Substitutions in a minibinder against rice glutaredoxin-S11

The target is the glutaredoxin domain of monothiol glutaredoxin-S11 from Oryza sativa subsp. japonica.

Target sequence: EDRLKALISSAPVMLFMKGTPDAPRCGFSSKVVNALKQAGVSFGAFDILSDEEVRQGLKTYSNWPTFPQLYYKSELIGGCDIVLELEKSGELKSTLSE

Starting binder sequence: WSLRERTLEKLRKRFKEQAEKDGLEISPKKAEMFVQMLADDVIEEYEKTGKLTIDQLVEKEIVDFFRIYKAYVNQ

The predicted pose of the binder on its target:
């Protein structure tokens, strides 16, 4: 759907999550938000609980079945596990700066 | 015995069965993370709609997860 592409490209770093960065509705989404904030990364966010079509569409679009989903320059970086692995290795900011 | 704990028990069993059926190697740590996420999805829909039983939702979420996850692995 063209709307999905527009949302994904709406910011260089774009997070699809349950809830909002100020009020996460899931511990996994909260962890990604905290990792991005601690790395000093600016990001856009979309609350997939607000739009079921976006929620289900992104799973098919990205071939990734869970949320959160983090995108950089319109490419899926991964979900919570990948983001936390990048944080642990110290590569999160550099990955999202390239 | 909470609804979440009952749901997790059903999901853990079905997740393992489906991963074995599909021939997918998923580490226990990653599998548990996925199961926790799926439990959230099952309970969320159960409470929101009330149209399907927990067993039906578990099956629905497992089938959907592995359909998409297999596509990810094979790309």
């Amino acid at each position: 759907e063209d709307r999905l592409k527009a949302l994904i490209s709406s910011a260089p770093v774009m997070l699809f999550m349950k809830g909002t960065p100020d009020a996460p509705r899931c511990g996994f989404s909260s962890k990604v938000v905290n990792a991005l904030k601690q790395a000093g990364v600016s990001f856009g966010a979309f609350d997939i609980l607000s739009d079921e079509e976006v929620r289900q569409g992104l799973k098919t679009y990205s071939n990734w079945p869970t949320f959160p989903q983090l995108y950089y320059k319109s490419e899926l970086i991964g979900g919570c596990d990948i983001v936390l692995e990048l944080e642990k290795s110290g590569e999160l900011k550099s990955t999202l700066s390239e | 015995w909470s609804l979440r704990e009952r749901t997790l028990e059903k999901l853990r069993k079905r997740f393992k069965e489906q991963a074995e059926k599909d021939g997918l190697e998923i580490s226990p740590k990653k599998a548990e993370m996925f199961v926790q996420m799926l439990a959230d999805d099952v309970i969320e829909e159960y409470e929101k709609t009330g149209k399907l039983t927990i067993d039906q939702l578990v099956e629905k979420e497992i089938v959907d997860f592995f359909r998409i996850y297999k596509a990810y692995v094979n790309q």

Every structure and binding outcome here is computed, and none is measured.

In the starting design, our first parent, Met37 on helix 2 rests against the target's Phe28 and Thr66. Would dropping Met37Gln from the panel mean missing a better binder?

Result: No, it is predicted to bind about the same, and the parent stays. Glutamine keeps those contacts and adds a hydrogen bond to target Thr66. That bond may only repay the cost of taking a polar amide out of water.

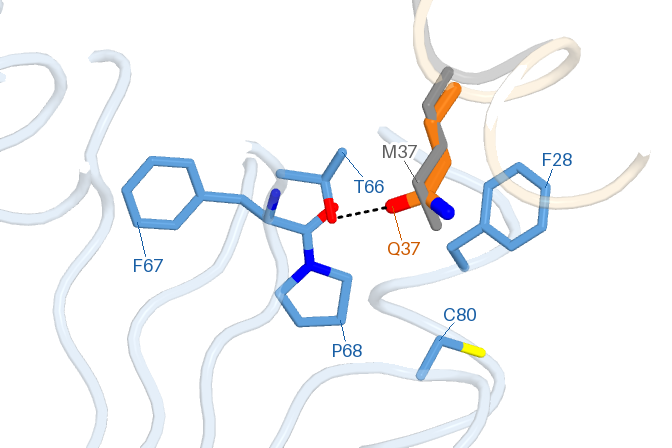
Met37Gln, with the old side chain in gray, the new one in orange, and target Phe28, Thr66, Phe67, Pro68 and Cys80 in blue. Dashes in these pictures mark polar contacts in a single prediction; a bond that most other predictions lack is treated as absent in the text.

On the binder's helix 3, Tyr69 lies against target Trp64 and Pro65, while Ala71 grazes target Asn63. Is a variant with Tyr69Ile and Ala71Glu worth synthesizing for tighter binding?

Result: No, it is expected to bind worse. Ile69 reaches target Trp64 but not Pro65, Glu71 still only grazes Asn63, and binder Phe34 loses target Thr66. Reduced packing without the tyrosine ring is a plausible cause, though neither substitution is tested alone.

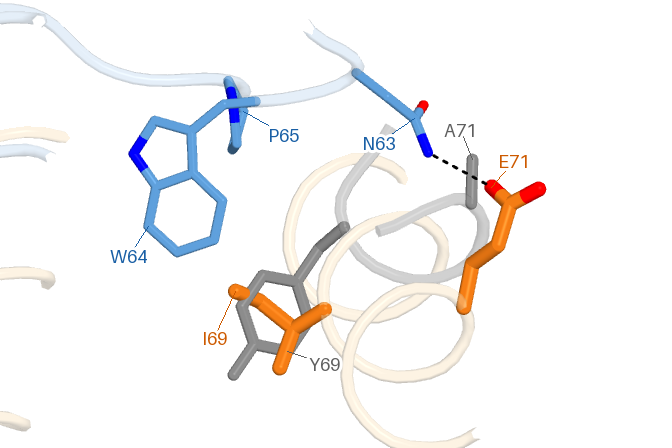
Tyr69Ile and Ala71Glu beside target Asn63, Trp64 and Pro65.

Binder Phe34 sits against target Trp64 and Thr66, and Asp41, further along helix 2, forms salt bridges with target Lys18 and Arg55. What do Phe34Leu and Asp41Gly together do to affinity?

Result: They sharply reduce predicted affinity, and the variant cannot be placed reliably on the target. Leucine offers less surface than phenylalanine, while glycine removes a charge and tends to loosen a helix. Either could be responsible.

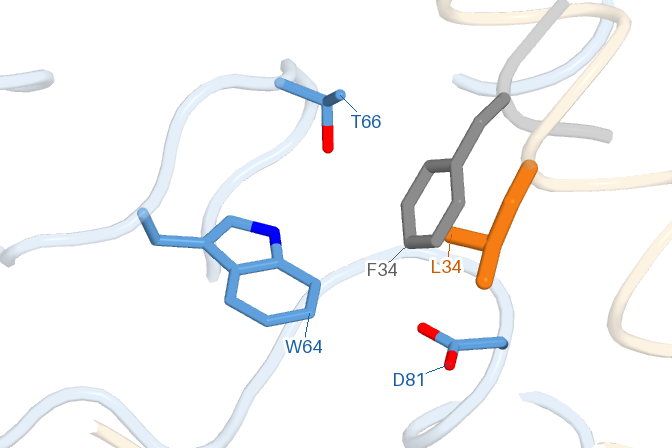
Phe34Leu near target Trp64, Thr66 and Asp81.

Phe65, on the binder's helix 3, leans on target Pro65 and Thr66. Is the Phe65Asp variant a stronger or weaker binder than the parent?

Result: Much weaker in the prediction, with no dependable bound structure. The likely trouble is a negative charge pressed against an uncharged patch, where it would shed water with little in return.

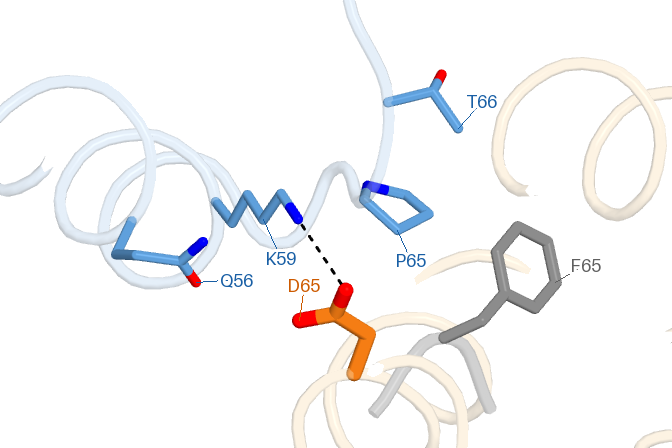
Phe65Asp among target Gln56, Lys59, Pro65 and Thr66.

Binder Glu44, on helix 2, pairs its charge with target Lys18 and Arg55, and binder Asp64, on helix 3, with target Lys59. Does a variant with Glu44Gln and Asp64Ser bind more tightly than the parent?

Result: No, modelled binding is weaker. Gln44 merely brushes target Arg25 and Leu49, and Ser64 has no lasting partner. This suggests that acids facing the target's basic residues help, without telling us which position matters more.

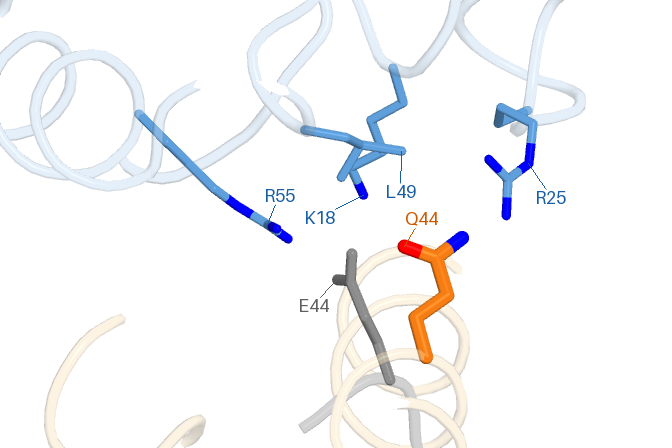
Glu44Gln with target Lys18, Arg25, Leu49 and Arg55.

Binder Met33, on helix 2, lies against target Phe28 and Asp81, and binder Ala71 just reaches target Asn63. Suppose we leave out the variant with Met33Lys and Ala71Tyr: do we miss a better binder?

Result: No, predicted binding declines, and the bound arrangement is uncertain. A charged lysine may be a poor neighbor for the target's Phe28 ring even with Asp81 nearby, or the tyrosine may crowd the edge of the interface.

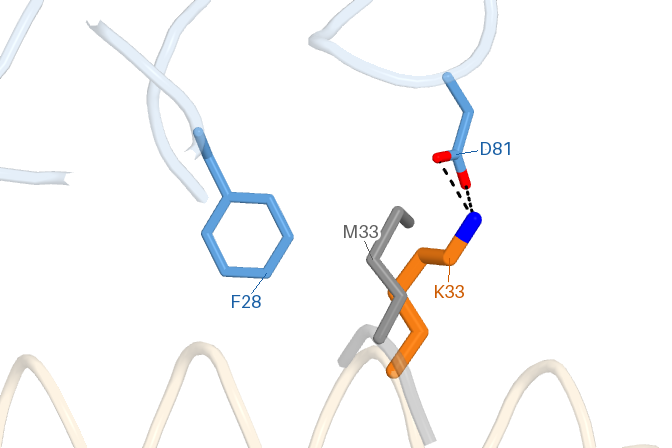
Met33Lys beside target Phe28 and Asp81.

Glu20, on the binder's helix 1, makes no regular contact with the target. If we want tighter binding, is Glu20Lys worth making?

Result: Probably not, since computed binding looks unchanged. Lys20 finds no partner either, so this position is presumably too far from the target for its charge to matter.

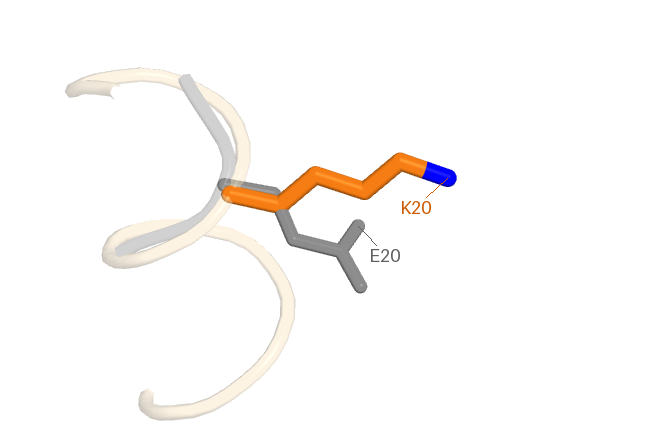
Glu20Lys, with no target residue close enough to be drawn.

Recall that binder Glu44 bridges to target Lys18 and Arg55, and binder Tyr69 covers target Trp64 and Pro65. What happens to affinity with Glu44Asp and Tyr69Asn?

Result: It is predicted to fall steeply, and no trustworthy complex emerges. Aspartate keeps the charge but shortens its reach, and asparagine replaces a broad ring with a small polar group. Both may contribute.

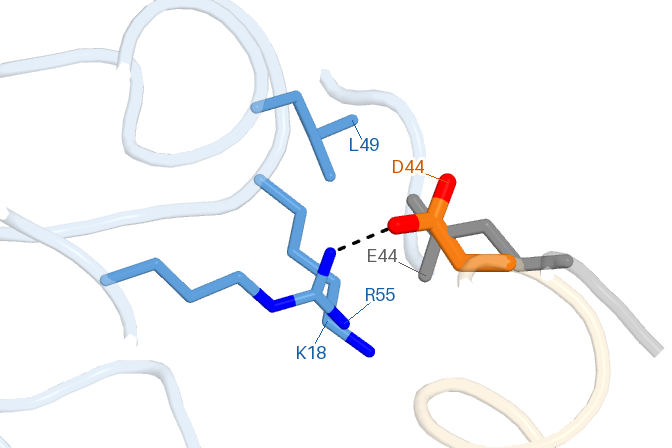
Glu44Asp near target Lys18, Leu49 and Arg55.

Now take binder Asp64 alone, with its salt bridge to target Lys59. Does Asp64Trp make a stronger or a weaker binder than the parent?

Result: A weaker one, by prediction, and its placement on the target is doubtful. A bulky, uncharged ring probably suits this polar spot less well than an acid does.

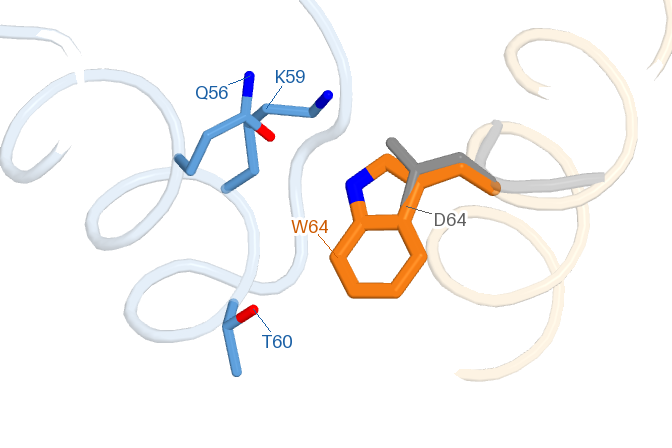
Asp64Trp, laid onto the parent's pose, near target Gln56, Lys59 and Thr60.

Late in the binder's helix 3, Tyr72 rests on target Asn63 and Trp64. Does Tyr72Leu hold the target more tightly than the parent does?

Result: No, binding is predicted to weaken. Leu72 retains only target Trp64. Binder Phe34 and Tyr69 both lose that tryptophan, and binder Gln75 loses its hydrogen bond to target Asn63. The tyrosine appears to help seat its neighbors as well as making contacts of its own.

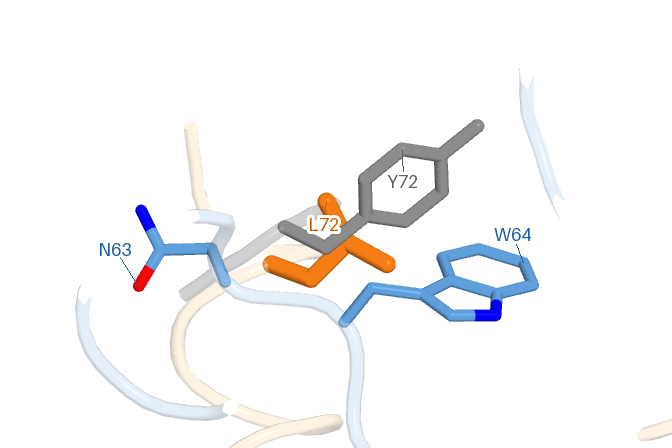
Tyr72Leu beside target Asn63 and Trp64.

Binder Lys30, on helix 2, forms a salt bridge with target Asp81. If we strike Lys30Arg from the panel, do we lose a better binder?

Result: Yes, it is predicted to bind better, and it becomes the parent. Arg30 bridges to the same aspartate, so the contacts alone do not explain the gain. Perhaps arginine's flat guanidinium group meets the carboxylate with better geometry.

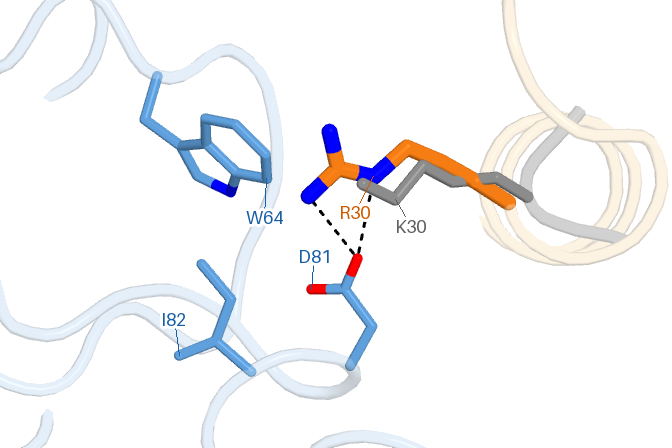
Lys30Arg with target Trp64, Asp81 and Ile82.

In this parent, binder Met37 still contacts target Phe28 and Thr66, and binder Phe65 contacts target Pro65 and Thr66. Is Met37Gln combined with Phe65Ser worth synthesizing for tighter binding?

Result: Yes, it is predicted to bind far better, and both substitutions join Arg30 in the parent. Gln37 keeps the packing and hydrogen-bonds to target Thr66 and the backbone of Phe67. Ser65 touches only target Pro65. Binder Arg30 now reaches target Trp64 and binder Phe34 reaches target Pro65, although binder Asp64 gives up its salt bridge to target Lys59.

A small, neutral residue at binder position 65 may let the helices settle so that glutamine reaches the target backbone. That would also fit charge, more than loss of the ring, being the trouble with Phe65Asp. Still, Met37Gln alone makes little difference in the starting design and Phe65Ser is never tried alone, so the credit belongs to the pair.

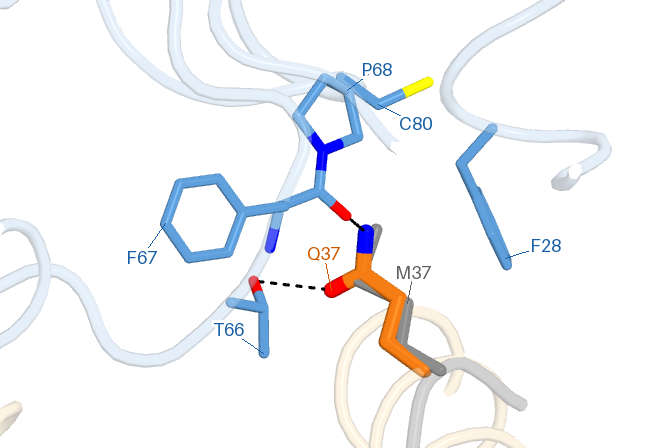
Met37Gln among target Phe28, Thr66, Phe67, Pro68 and Cys80.

Neither Trp1, in the binder's opening loop, nor binder Asp64 now keeps steady contact with the target. How do Trp1Gly and Asp64Glu affect affinity?

Result: They raise predicted affinity, and both are carried forward. Gly1 has no lasting contact, while Glu64 lightly touches target Gln56 and Lys59. The longer acid may bring its charge nearer the lysine, but so faint a contact is a thin explanation, and removing the tryptophan could also matter.

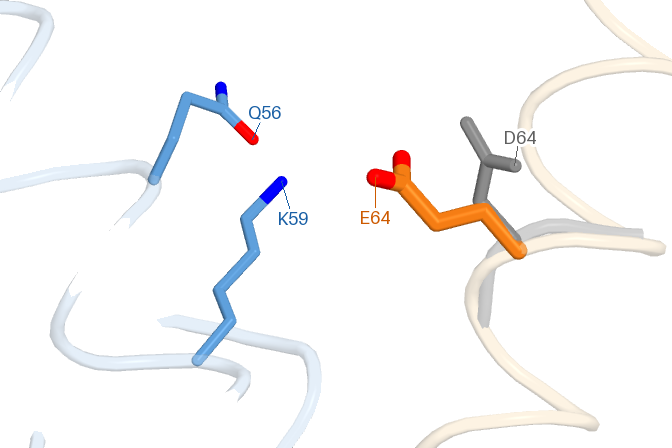
Asp64Glu near target Gln56 and Lys59.

Binder Met33 now lies across target Phe28, Cys80 and Asp81, and binder Phe34 across target Trp64, Pro65 and Thr66. Is a variant with Met33Tyr and Phe34Ile stronger or weaker than the parent?

Result: Far weaker, as modelled. Tyr33 keeps methionine's contacts and even hydrogen-bonds to the backbone of target Cys80, but Ile34 only skims target Thr66. Binder Ser65 loses target Pro65, and binder Tyr69 loses target Trp64 and Pro65. The pattern suggests that the Phe34 ring supports the packing around it, though the tyrosine may share the blame.

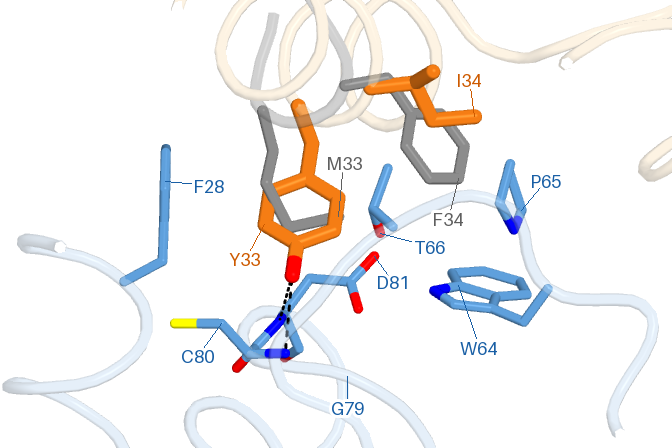
Met33Tyr and Phe34Ile with target Phe28, Trp64, Pro65, Thr66, Cys80 and Asp81.

Binder Arg30 leans on target Trp64 while pairing with Asp81, and Gln75, in the binder's terminal loop, hydrogen-bonds to target Asn63. Do Arg30Met and Gln75Arg give tighter binding than the parent?

Result: No, computed binding is much weaker. Met30 keeps the tryptophan contact but cannot form the salt bridge, and Arg75 finds no stable partner. Binder Gln37 loses its bond to the target's Phe67 backbone, and binder Tyr69 leaves target Trp64 and Pro65. A new salt bridge from binder Lys29 to target Glu85 apparently cannot make up for these losses.

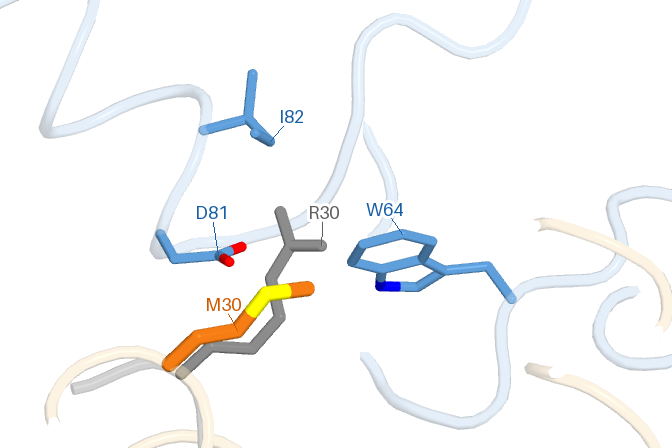
Arg30Met near target Trp64, Asp81 and Ile82.

Ile68, on the binder's helix 3, nestles among target Lys59, Asn63, Trp64 and Pro65. Would skipping Ile68Gln cost us a better binder?

Result: No, predicted binding drops sharply. Gln68 loses target Trp64 while keeping the other neighbors, and binder Tyr69 loses target Pro65. This substitution stands alone, and it suggests that the spot needs a branched, nonpolar side chain for which a flexible amide is a poor replacement.

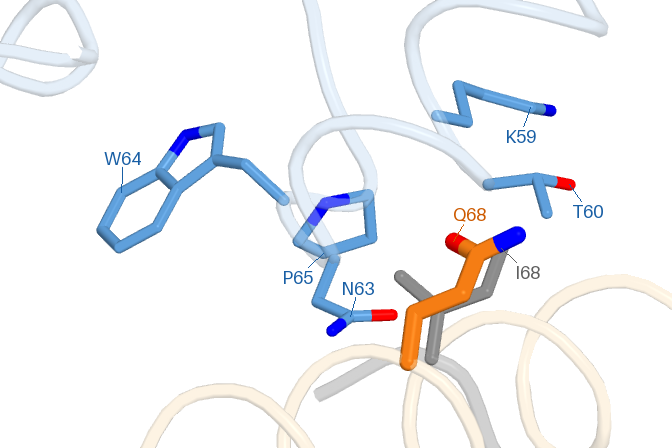
Ile68Gln among target Lys59, Thr60, Asn63, Trp64 and Pro65.

Binder Met33 contacts target Phe28, Cys80 and Asp81, while binder Gln37 touches target Phe28 and hydrogen-bonds to Thr66 and the Phe67 backbone. Does a variant with Met33Gln and Gln37His merit synthesis as a tighter binder?

Result: No, it is expected to bind far worse. Gln33 retains only target Asp81. His37 keeps the packing and the backbone bond, but not the hydrogen bond to target Thr66. Binder Arg30 also loses target Trp64 and Asp81, and binder Tyr69 loses target Pro65. Thinner nonpolar cover and a rigid histidine ring may each disturb the fit of helix 2.

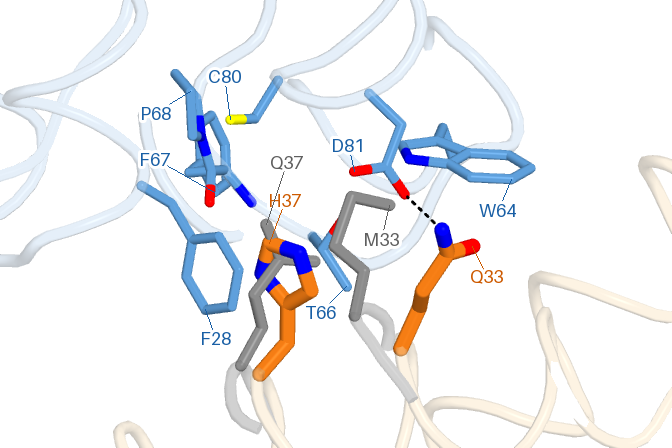
Gln37His and Met33Gln with target Phe28, Trp64, Thr66, Phe67, Cys80 and Asp81.

Binder Arg30 engages target Trp64 and Asp81, and binder Glu64 sits just within reach of target Gln56 and Lys59. What do the charge reversals Arg30Asp and Glu64Lys do to affinity?

Result: They greatly reduce predicted affinity, leaving no convincing bound structure. In the parent's arrangement, Asp30 would face target Asp81 and Lys64 would face target Lys59, so repulsion at either site or both is the likely cause.

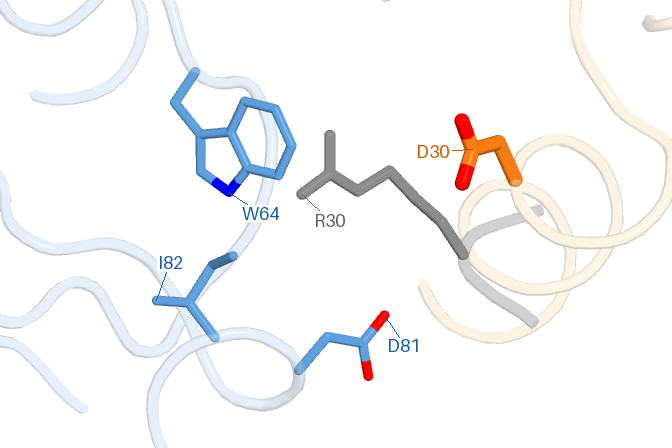
Arg30Asp beside target Trp64, Asp81 and Ile82.

The best design overall carries Trp1Gly, Lys30Arg, Met37Gln, Asp64Glu and Phe65Ser. It is predicted to bind far better than the starting design, and its interface is modelled with confidence.

Final binder sequence: GSLRERTLEKLRKRFKEQAEKDGLEISPKRAEMFVQQLADDVIEEYEKTGKLTIDQLVEKEIVESFRIYKAYVNQ

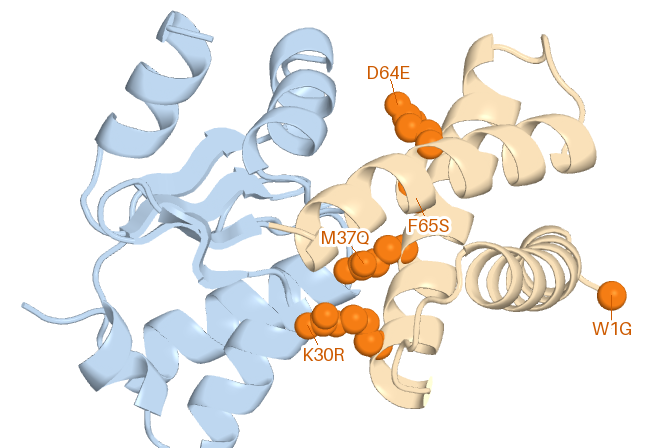
The whole final complex, with the target in pale blue, the binder in pale orange and the side chains that differ from the start as orange spheres.

What, then, does this target want from a binder? The predictions favor nonpolar and aromatic cover for the target loop from Asn63 to Thr66, supplied by binder Phe34 on helix 2 and Ile68, Tyr69 and Tyr72 on helix 3. The evidence is cleanest for Ile68 and Tyr72, each substituted alone. Binder Met33 and Gln36 cover target Phe28, while binder Ala71 and Gln75 meet target Asn63. Glutamine at binder position 37, hydrogen-bonded to target Thr66 and the Phe67 backbone, is favored in combination with a small serine at binder position 65.

Around that center, the predictions favor complementary charges: arginine at binder position 30 for target Asp81, binder Asp41 and Glu44 for target Lys18 and Arg55, and, less certainly, binder Glu64 near target Lys59. On the binder, they argue against aspartate at 65, tryptophan at 64, glutamine at 68 and leucine at 72. Variants with paired substitutions also warn against removing or reversing the complementary charges, replacing Met33, or giving up the rings at 34 and 69. A new hydrogen bond or salt bridge is no assurance of better predicted binding when the surrounding packing is lost.